Mutating a minibinder against a GntR family regulator

The target was a GntR family transcriptional regulator from Lactobacillales.

Target sequence: MPLKYKKVAFEISRQIASGEYTSKLPSEAELVEKYQTSRNTIRNAMNALFEQGLIKRVQGSGYFVNTPLHSEGYLMNIAGKNGLGGLGKKRSITSKVLELEIIPAGAEVAARLECQPEDPVYYVSRLRFSGTELISLEHAYYLKQQVPYLTKEICEGSIFDFIVENYAIELTNADEYVSVYSLGEAESKESGQPIGTPTLRIEEINCIKNEHPFNYSNAYYFQKGLTVYMHINNSLA

Starting minibinder: MSKKERDKERYEELKQELKEILKEYENASDEEKEEYKKEFKDTYRELLKVVNDNLGLKVDDEELDEIAEMYVKVILK

Modelled complex:
């Protein structure tokens, strides 16, 4: 069973995402009463939310929903497994599937997924849009062992939501790599953007139980004004 | 009860069985662990079958068994 503080943290994060909380959160005492739980559980939940950048503590005033710089633009909160759930759903995203194939992982993908080069993966290439605006090009690889079946229709929606809802998979950890990347020829042909177009390249290695990798994603973001936000705890002890 | 409702109910039942097997596995002896691995594999294979039927996919039983076996190796060490 999940730890009680994680359930509280998830519930509060959902209320932030829905807009039920937009500024000051209830006090610790109010949260203790609301969730019928201990003060330590509430403190642990609030600390988890703080570490993911979803809330901030204002000395003498309590806990508040976080509003990072550039939050009025397109802001990606990259912390935790849910850069998706932290700071609101600003825009509806649609996807155009360019490729969906089963291929051998190959040496590079196999190293990232800790599998054999001959192991089968789904390769999915997609363009992502907000309205008519091209947001990103994504190349994603899924170990067939953990994601047995994907269809084009599934890939037109949220692939992660489908996997979690249908394959009884518990996501645990992710590594995120953000870099500057000028489009090469292949990405240019796929996206229709000129060779050399500057992008933020975001690579992810996503893990399931026991920290086993199952997905490697490599995305190129074209959106002007994109901000990648992360809250970092520099406490070493 | 419609087929869709029965499949959803069966899916949730299988998910609960998987959780229970994992819990028992954590406290099992080495000998019991092999029995739980088999039970987990069989249960997960059935879950995949329900999912595939709902998606309209025709999947080889041998492939389903291989997928379930590999998943057990990752999840139940």
């Amino acid at each position: 069973m999940p730890l009680k503080y994680k359930k509280v943290a998830f519930e509060i994060s959902r209320q932030i995402a829905s807009g039920e909380y937009t500024s000051k959160l209830p006090s610790e005492a109010e949260l203790v009463e609301k969730y019928q739980t201990s003060r330590n559980t509430i403190r642990n939940a609030m600390n988890a939310l703080f570490e993911q950048g979803l809330i901030k503590r204002v000395q003498g005033s309590g806990y508040f929903v976080n509003t990072p710089l550039h939050s009025e633009g397109y802001l990606m909160n990259i912390a935790g497994k849910n850069g998706l759930g932290g700071l609101g759903k600003k825009r509806s995203i649609t996807s155009k599937v360019l490729e969906l194939e089963i291929i051998p992982a190959g040496a590079e993908v196999a190293a990232r997924l800790e599998c054999q080069p001959e192991d089968p993966v789904y390769y999915v290439s997609r363009l992502r849009f907000s309205g008519t605006e091209l947001i990103s090009l994504e190349h994603a690889y899924y170990l067939k062992q953990q994601v047995p079946y994907l269809t084009k229709e599934i890939c037109e929606g949220s692939i992660f939501d489908f996997i979690v809802e249908n394959y009884a998979i518990e996501l645990t950890n992710a590594d995120e790599y953000v870099s500057v990347y000028s489009l090469g020829e292949a990405e240019s042909k796929e996206s229709g953007q000129p060779i050399g177009t500057p992008t933020l390249r975001i690579e992810e290695i996503n893990c399931i139980k026991n920290e086993h990798p199952f997905n490697y994603s490599n995305a190129y973001y074209f959106q002007k004004g994109l901000t990648v936000y992360m809250h970092i705890n520099n406490s070493l002890a | 009860m419609s087929k869709k409702e029965r499949d959803k109910e069966r899916y949730e039942e299988l998910k609960q069985e998987l959780k229970e097997i994992l819990k028992e596995y954590e406290n099992a002896s080495d000998e019991e662990k092999e029995e739980y691995k088999k039970e987990f594999k069989d249960t997960y294979r059935e879950l995949l079958k329900v999912v595939n039927d709902n998606l309209g996919l025709k999947v080889d039983d041998e492939e389903l068994d291989e997928i379930a076996e590999m998943y057990v190796k990752v999840i139940l060490k």

Every structure and every verdict on binding here came from a computed prediction of the interface, and none was measured.

1. We began with M70S, in helix 3 of the binder, where the methionine only grazed the target's Q145. Next to the starting design, the variant was predicted to bind better, and it became the current lead. The serine packed against Q145, so perhaps a shorter side chain let this part of the helix settle more snugly.

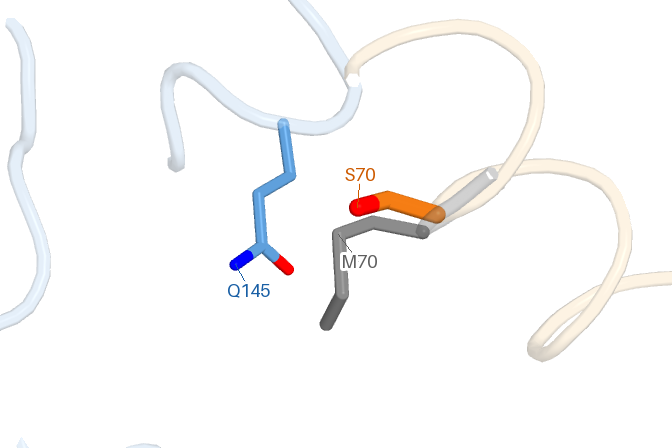
M70S beside target Q145, with the old side chain in gray, the new one in orange and the target in blue. Only one of the repeated predictions is pictured each time, with dashes for its possible hydrogen bonds; some don't hold up in repeat predictions, and the text doesn't count them.

2. Next came K15R, in helix 1, where the lysine just brushed target A168. Carrying K15R, the binder was essentially unchanged in predicted binding, and the current lead stood. The arginine rested more fully on A168, but binder Y71 lost its packing with target Q146, possibly an even trade.

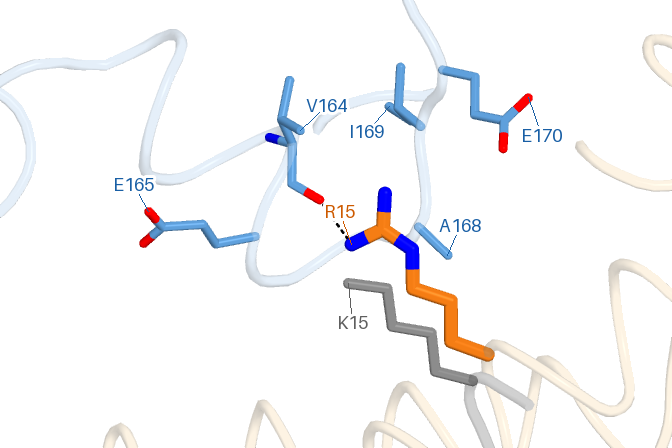
K15R with target V164, E165, A168, I169 and E170.

3. Y71R, in helix 3, replaced a tyrosine that lay against target Q146 and I169 and hydrogen-bonded to the backbone of A168. The computed verdict was neutral for binding, so the mutation was set aside. Arginine kept the A168 bond and the I169 contact, and met Q146 with a hydrogen bond. That polar contact was apparently worth about as much as the ring's packing.

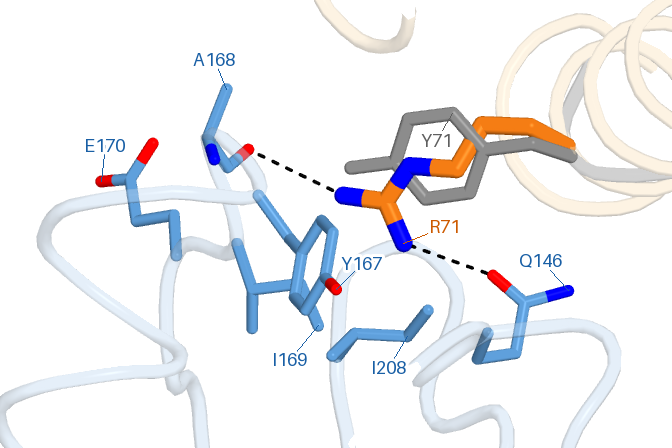
Y71R among target residues including Q146, Y167, A168 and I169.

4. E20Y changed a helix 1 glutamate that had no lasting contact with the target. With E20Y, predicted affinity stayed about where it was, and the current lead remained. The tyrosine found no partner either. Elsewhere, binder I67 gained contact with target Y149, while binder V51 and Y71 came away from target Y167 and Q146, respectively, to no evident net effect.

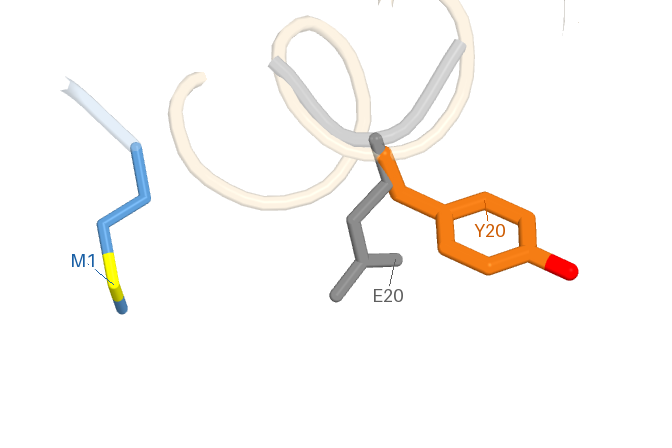
E20Y with target M1.

5. Still in helix 1, Y11K replaced a tyrosine that packed against target E165 and N166 and hydrogen-bonded to their backbone. The Y11K form was predicted to grip the target far more tightly, and it became the current lead. The lysine itself made only a hydrogen bond to N166, but its neighbour K15 now bonded to the backbone of target E165 and leaned on A168. Binder E63 also gained a hydrogen bond to target Y149, although binder Y71 lost its packing with target Q146. Removing the bulky ring may have let the binder seat itself better, and a positive charge near the acidic E165 may have helped.

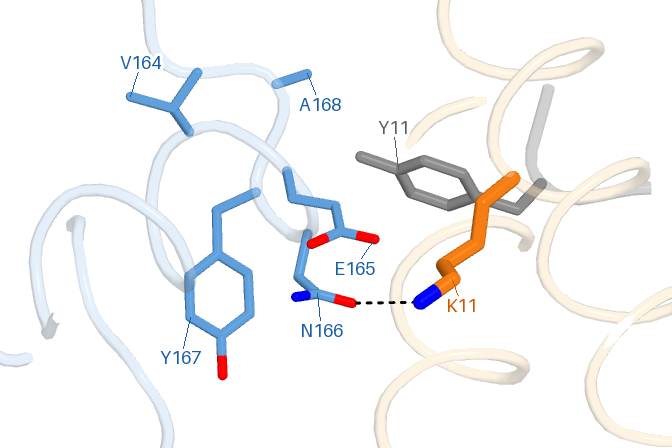
Y11K beside the target stretch from V164 to A168.

6. This round combined V59P, in the loop before helix 3, with I67F and Y71R in that helix. V59 had touched target Y149, I67 had touched P148 and Y149, and Y71 had held the A168 backbone and lain against I169. Our calculations indicated that the trio strongly favored complex formation, and all three passed into the current lead. P59 made no steady contact, but F67 spread across target K144, Q145, P148 and Y149, and binder L64 gained packing with Y149. R71 stayed on target I169 and hydrogen-bonded to Q146 and to the backbones of Q146 and Y167. A broad ring plausibly covered this patch better, and arginine is well suited to bridging backbone carbonyls. Still, no single mutation could take the credit, and Y71R alone had been neutral in an earlier background.

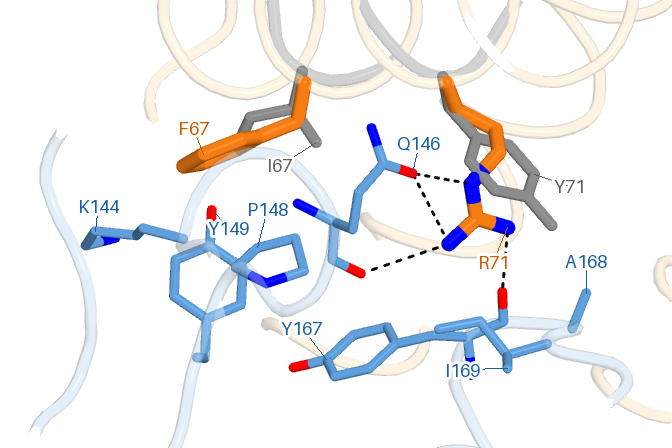
Y71R and I67F with target residues including K144, Q146, P148, Y149 and Y167.

7. Q16L and E20A, in helix 1, came together with L55V in helix 2. Q16 had skimmed target M1, E20 had no steady partner, and L55 had nestled against target Y149, I154 and F162. Next to the current lead, this variant was predicted to bind far worse, and it was dropped. L16 and A20 made no lasting contact, and V55 reached only F162. Binder L64 lost target Y149 and binder R71 lost its bond to the target's Y167 backbone, though binder K77 picked up target N210. The likeliest explanation was that valine was too short for the hydrophobic patch, but this round did not isolate it.

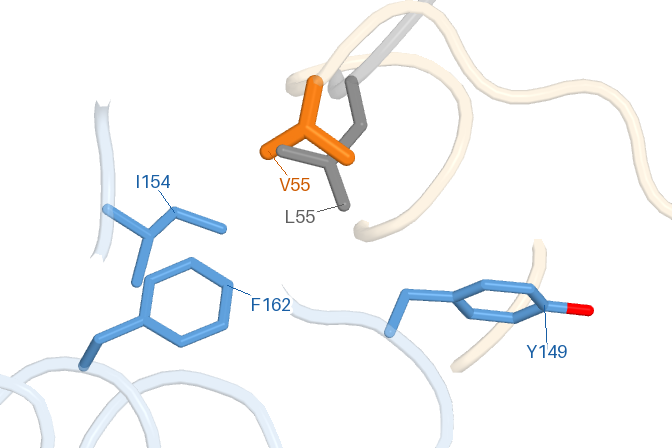
L55V with target Y149, I154 and F162.

8. E26D shortened a helix 1 glutamate that formed a salt bridge with target K209. Carrying E26D, the binder matched the current lead in modelled binding, and the mutation was not kept. The aspartate lost the bridge and only just reached K209. That suggested the ion pair contributed little, as is common where water competes for the charges.

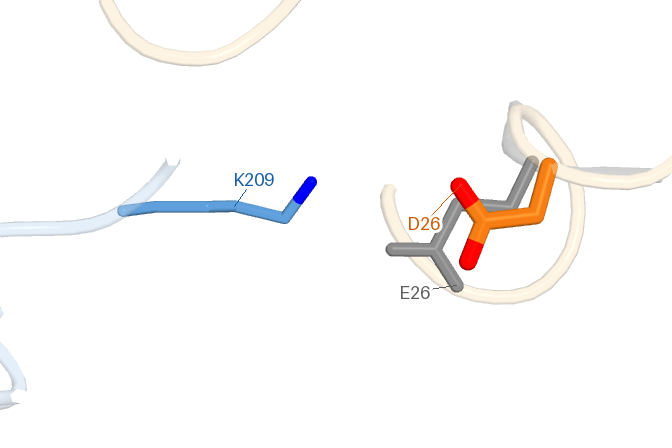
E26D beside target K209.

9. Then came K11Q and K15D in helix 1, with Y44F in helix 2. K11 had hydrogen-bonded to target N166, while K15 had bonded to the E165 backbone and packed against E165 and A168. Y44 had rested on target Y167 and bonded to its backbone. The computed verdict was strongly destabilizing for binding, and the current lead stayed. The variant could not be placed reliably on the target, so its contacts were unknown. Chemically, aspartate would put a negative charge near target E165, and phenylalanine lacks the hydroxyl for the backbone bond. Either might have mattered, as might the loss of binder K11.

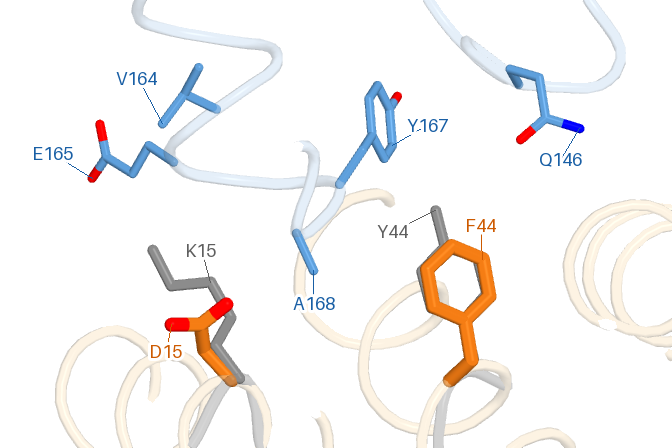
K15D and Y44F, laid onto the earlier design's pose, with target Q146, V164, E165, Y167 and A168.

10. E9L replaced a helix 1 glutamate with no regular partner on the target. With E9L, the expected affinity held level, and the current lead was retained. Leucine did not engage the target either, so the added hydrophobic surface presumably had nothing there to bury against.

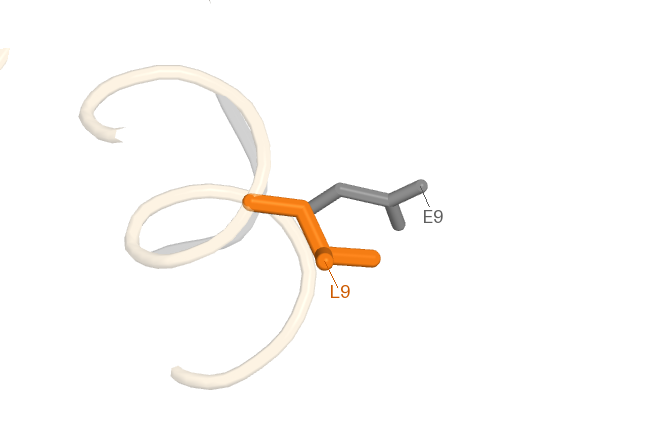
E9L, with no target residue near enough to be drawn.

11. This round joined L22I in helix 1 to Y44L and L48N in helix 2. L22 had lain against target K209. Y44 and L48 had both packed against target Y167, with Y44 also bonding to its backbone. This form was predicted to grip the target far less tightly than the current lead, and it was discarded. I22 kept K209, but L44 lost steady contact and N48 only brushed target P148 and Y167. Binder F67 shifted from target K144 and Q145 to Q146, and binder L64 left target Y149. A new salt bridge from binder K11 to target E165 and a contact from binder K77 to target N210 did not compensate. Stripping the packing from Y167 seemed the probable cause, though the three mutations could not be separated.

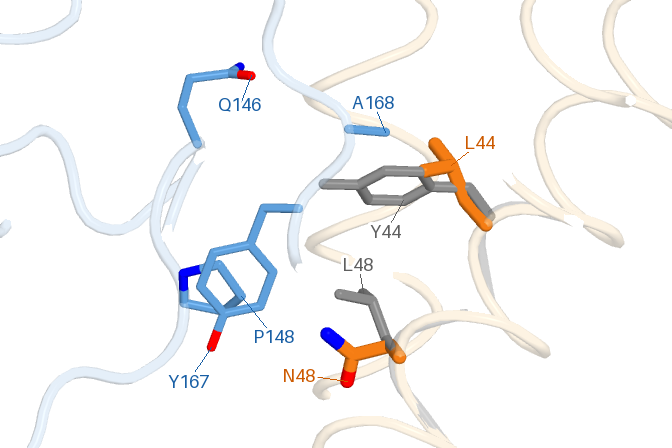
L48N and Y44L with target Q146, P148, Y167 and A168.

12. L55I, on its own, changed the helix 2 leucine that met target Y149, I154 and F162. Our calculations indicated that it disfavored complex formation, so the current lead kept its leucine. Isoleucine held I154 and F162 but missed Y149. Binder L64 also lost Y149, and binder R71 lost its bond to the target's Y167 backbone. Since leucine and isoleucine are the same size, the result pointed to shape, with branching next to the backbone apparently fitting less well.

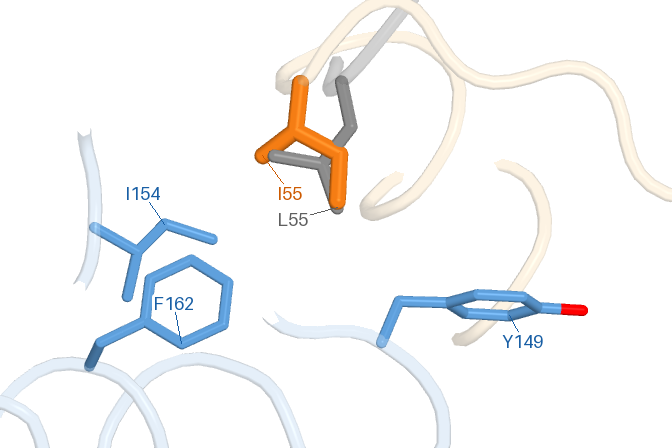
L55I with target Y149, I154 and F162.

13. L22S put a small polar residue in helix 1, where leucine had rested on target K209. Next to the current lead, the variant was predicted to bind about equally well, and it was not adopted. Serine scarcely reached K209, and binder L64 slipped off target Y149. Neither contact, it seemed, bore much weight.

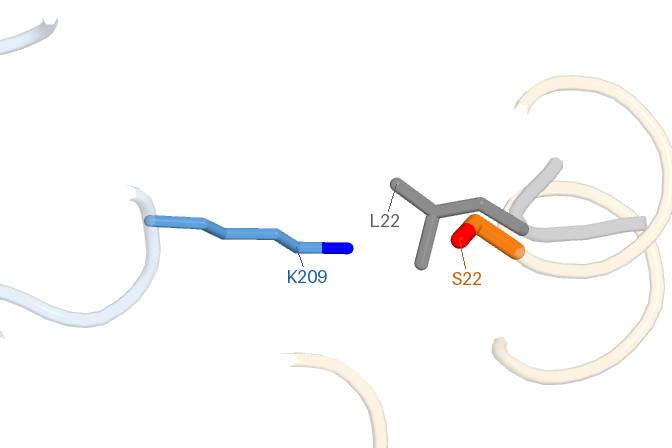
L22S beside target K209.

14. L57I lay in the loop after helix 2, where the leucine touched target Y149. Carrying L57I, the binder showed no real change in computed binding, and the current lead stood. Isoleucine still packed against Y149, although binder L64 again lost it. The same swap had been costly at position 55, so perhaps the loop had more freedom to accommodate it.

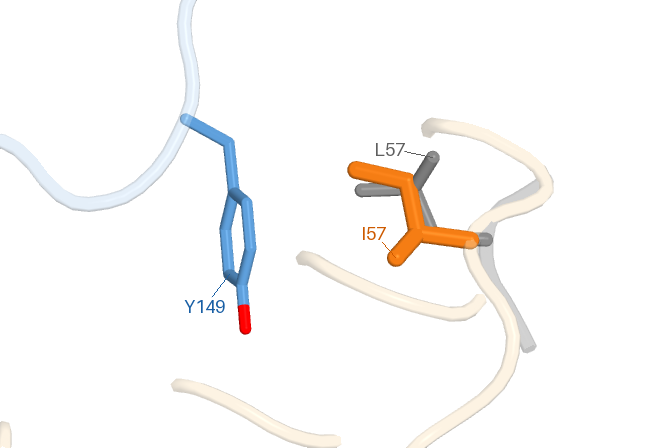
L57I beside target Y149.

15. Y36L replaced a helix 2 tyrosine that had no persistent contact with the target. The predicted verdict was neutral for binding, leaving the current lead in place. Leucine likewise stayed clear of the target. Binder L22 lost its packing with target K209, which again suggested that this contact was dispensable.

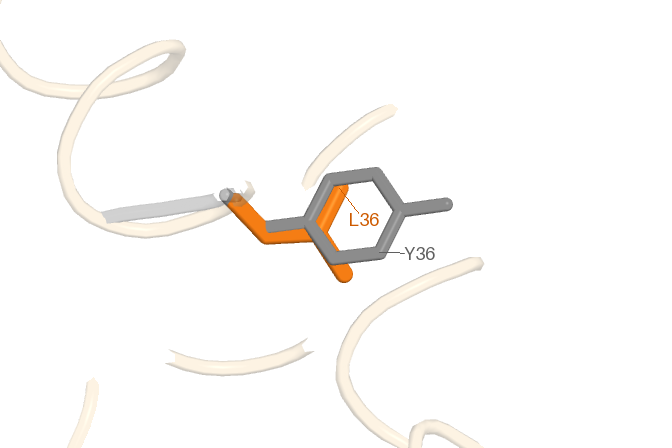
Y36L, with no target residue close enough to show.

16. L76I sat in the binder's C-terminal loop, where the leucine had no steady hold on the target. With L76I, modelled affinity stayed about where it was, and the current lead was kept. Isoleucine grazed target N210, while binder L22 came off target K209. Both changes were probably too peripheral to matter.

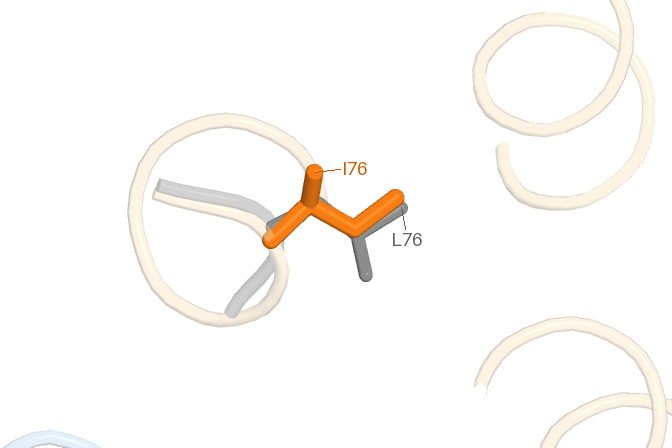
L76I, with no target residue within drawing range.

17. L55M put methionine in place of the helix 2 leucine lying against target Y149, I154 and F162. The L55M form was predicted to grip the target less tightly than the current lead, and it was not kept. Methionine touched target Y149, L150 and I154 but gave up F162. Once more, binder L64 lost target Y149 and binder R71 lost its bond to the target's Y167 backbone. Of the residues tried here, only leucine spanned Y149, I154 and F162 together, which may also have kept helix 3 well seated.

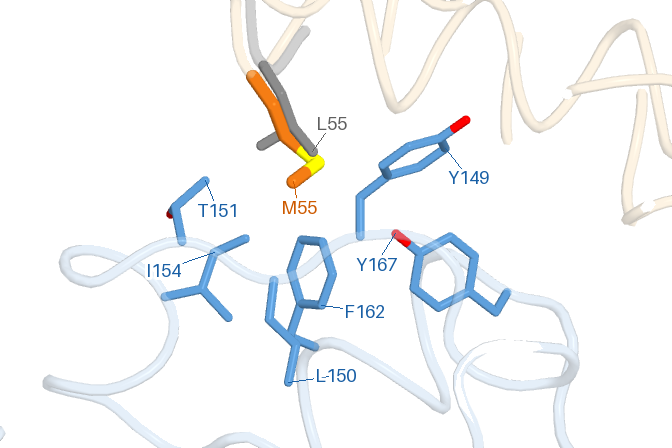
L55M with target Y149, L150, T151, I154, F162 and Y167.

The best design overall was therefore the one from round 6, carrying Y11K, V59P, I67F, M70S and Y71R. It was predicted to bind far better than the starting design, with a confidently modelled interface.

Final sequence: MSKKERDKERKEELKQELKEILKEYENASDEEKEEYKKEFKDTYRELLKVVNDNLGLKPDDEELDEFAESRVKVILK

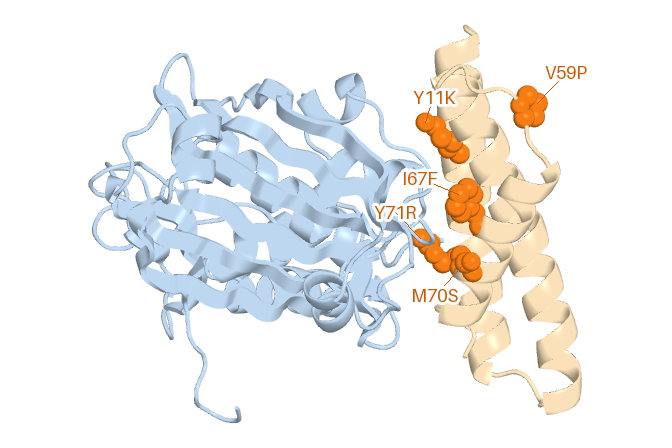
The final complex, with the target in pale blue, the binder in pale orange and the side chains that differ from the start as orange spheres.

So what did this target want from a binder? The predictions favored well-fitted hydrophobic packing around its two tyrosines, Y149 and Y167. Leucine at binder position 55 linked target Y149 to I154 and F162, while position 57 accepted leucine or isoleucine. Binder Y44 and L48 covered target Y167, with Y44 also bonding to its backbone. The best design added an aromatic ring at 67 and a backbone-bridging arginine at 71, alongside proline at 59. The support for these three, and for Y44 and L48, came only from combined mutations.

Single mutations showed a predicted preference for lysine over tyrosine at binder position 11, and for a small serine over methionine at 70. Position 15 took lysine or arginine about equally in the background tested. Binder V74 and I75 kept backbone hydrogen bonds to target N210 in both the first and the final design, but were never mutated.

Mutations at binder positions 9, 20, 22, 26, 36 and 76 made little predicted difference on their own. What the predictions disfavored was a shorter, differently branched or more flexible side chain at 55, along with combinations that stripped the contacts around target Y167 or traded the binder's lysines near target E165 for neutral and acidic residues.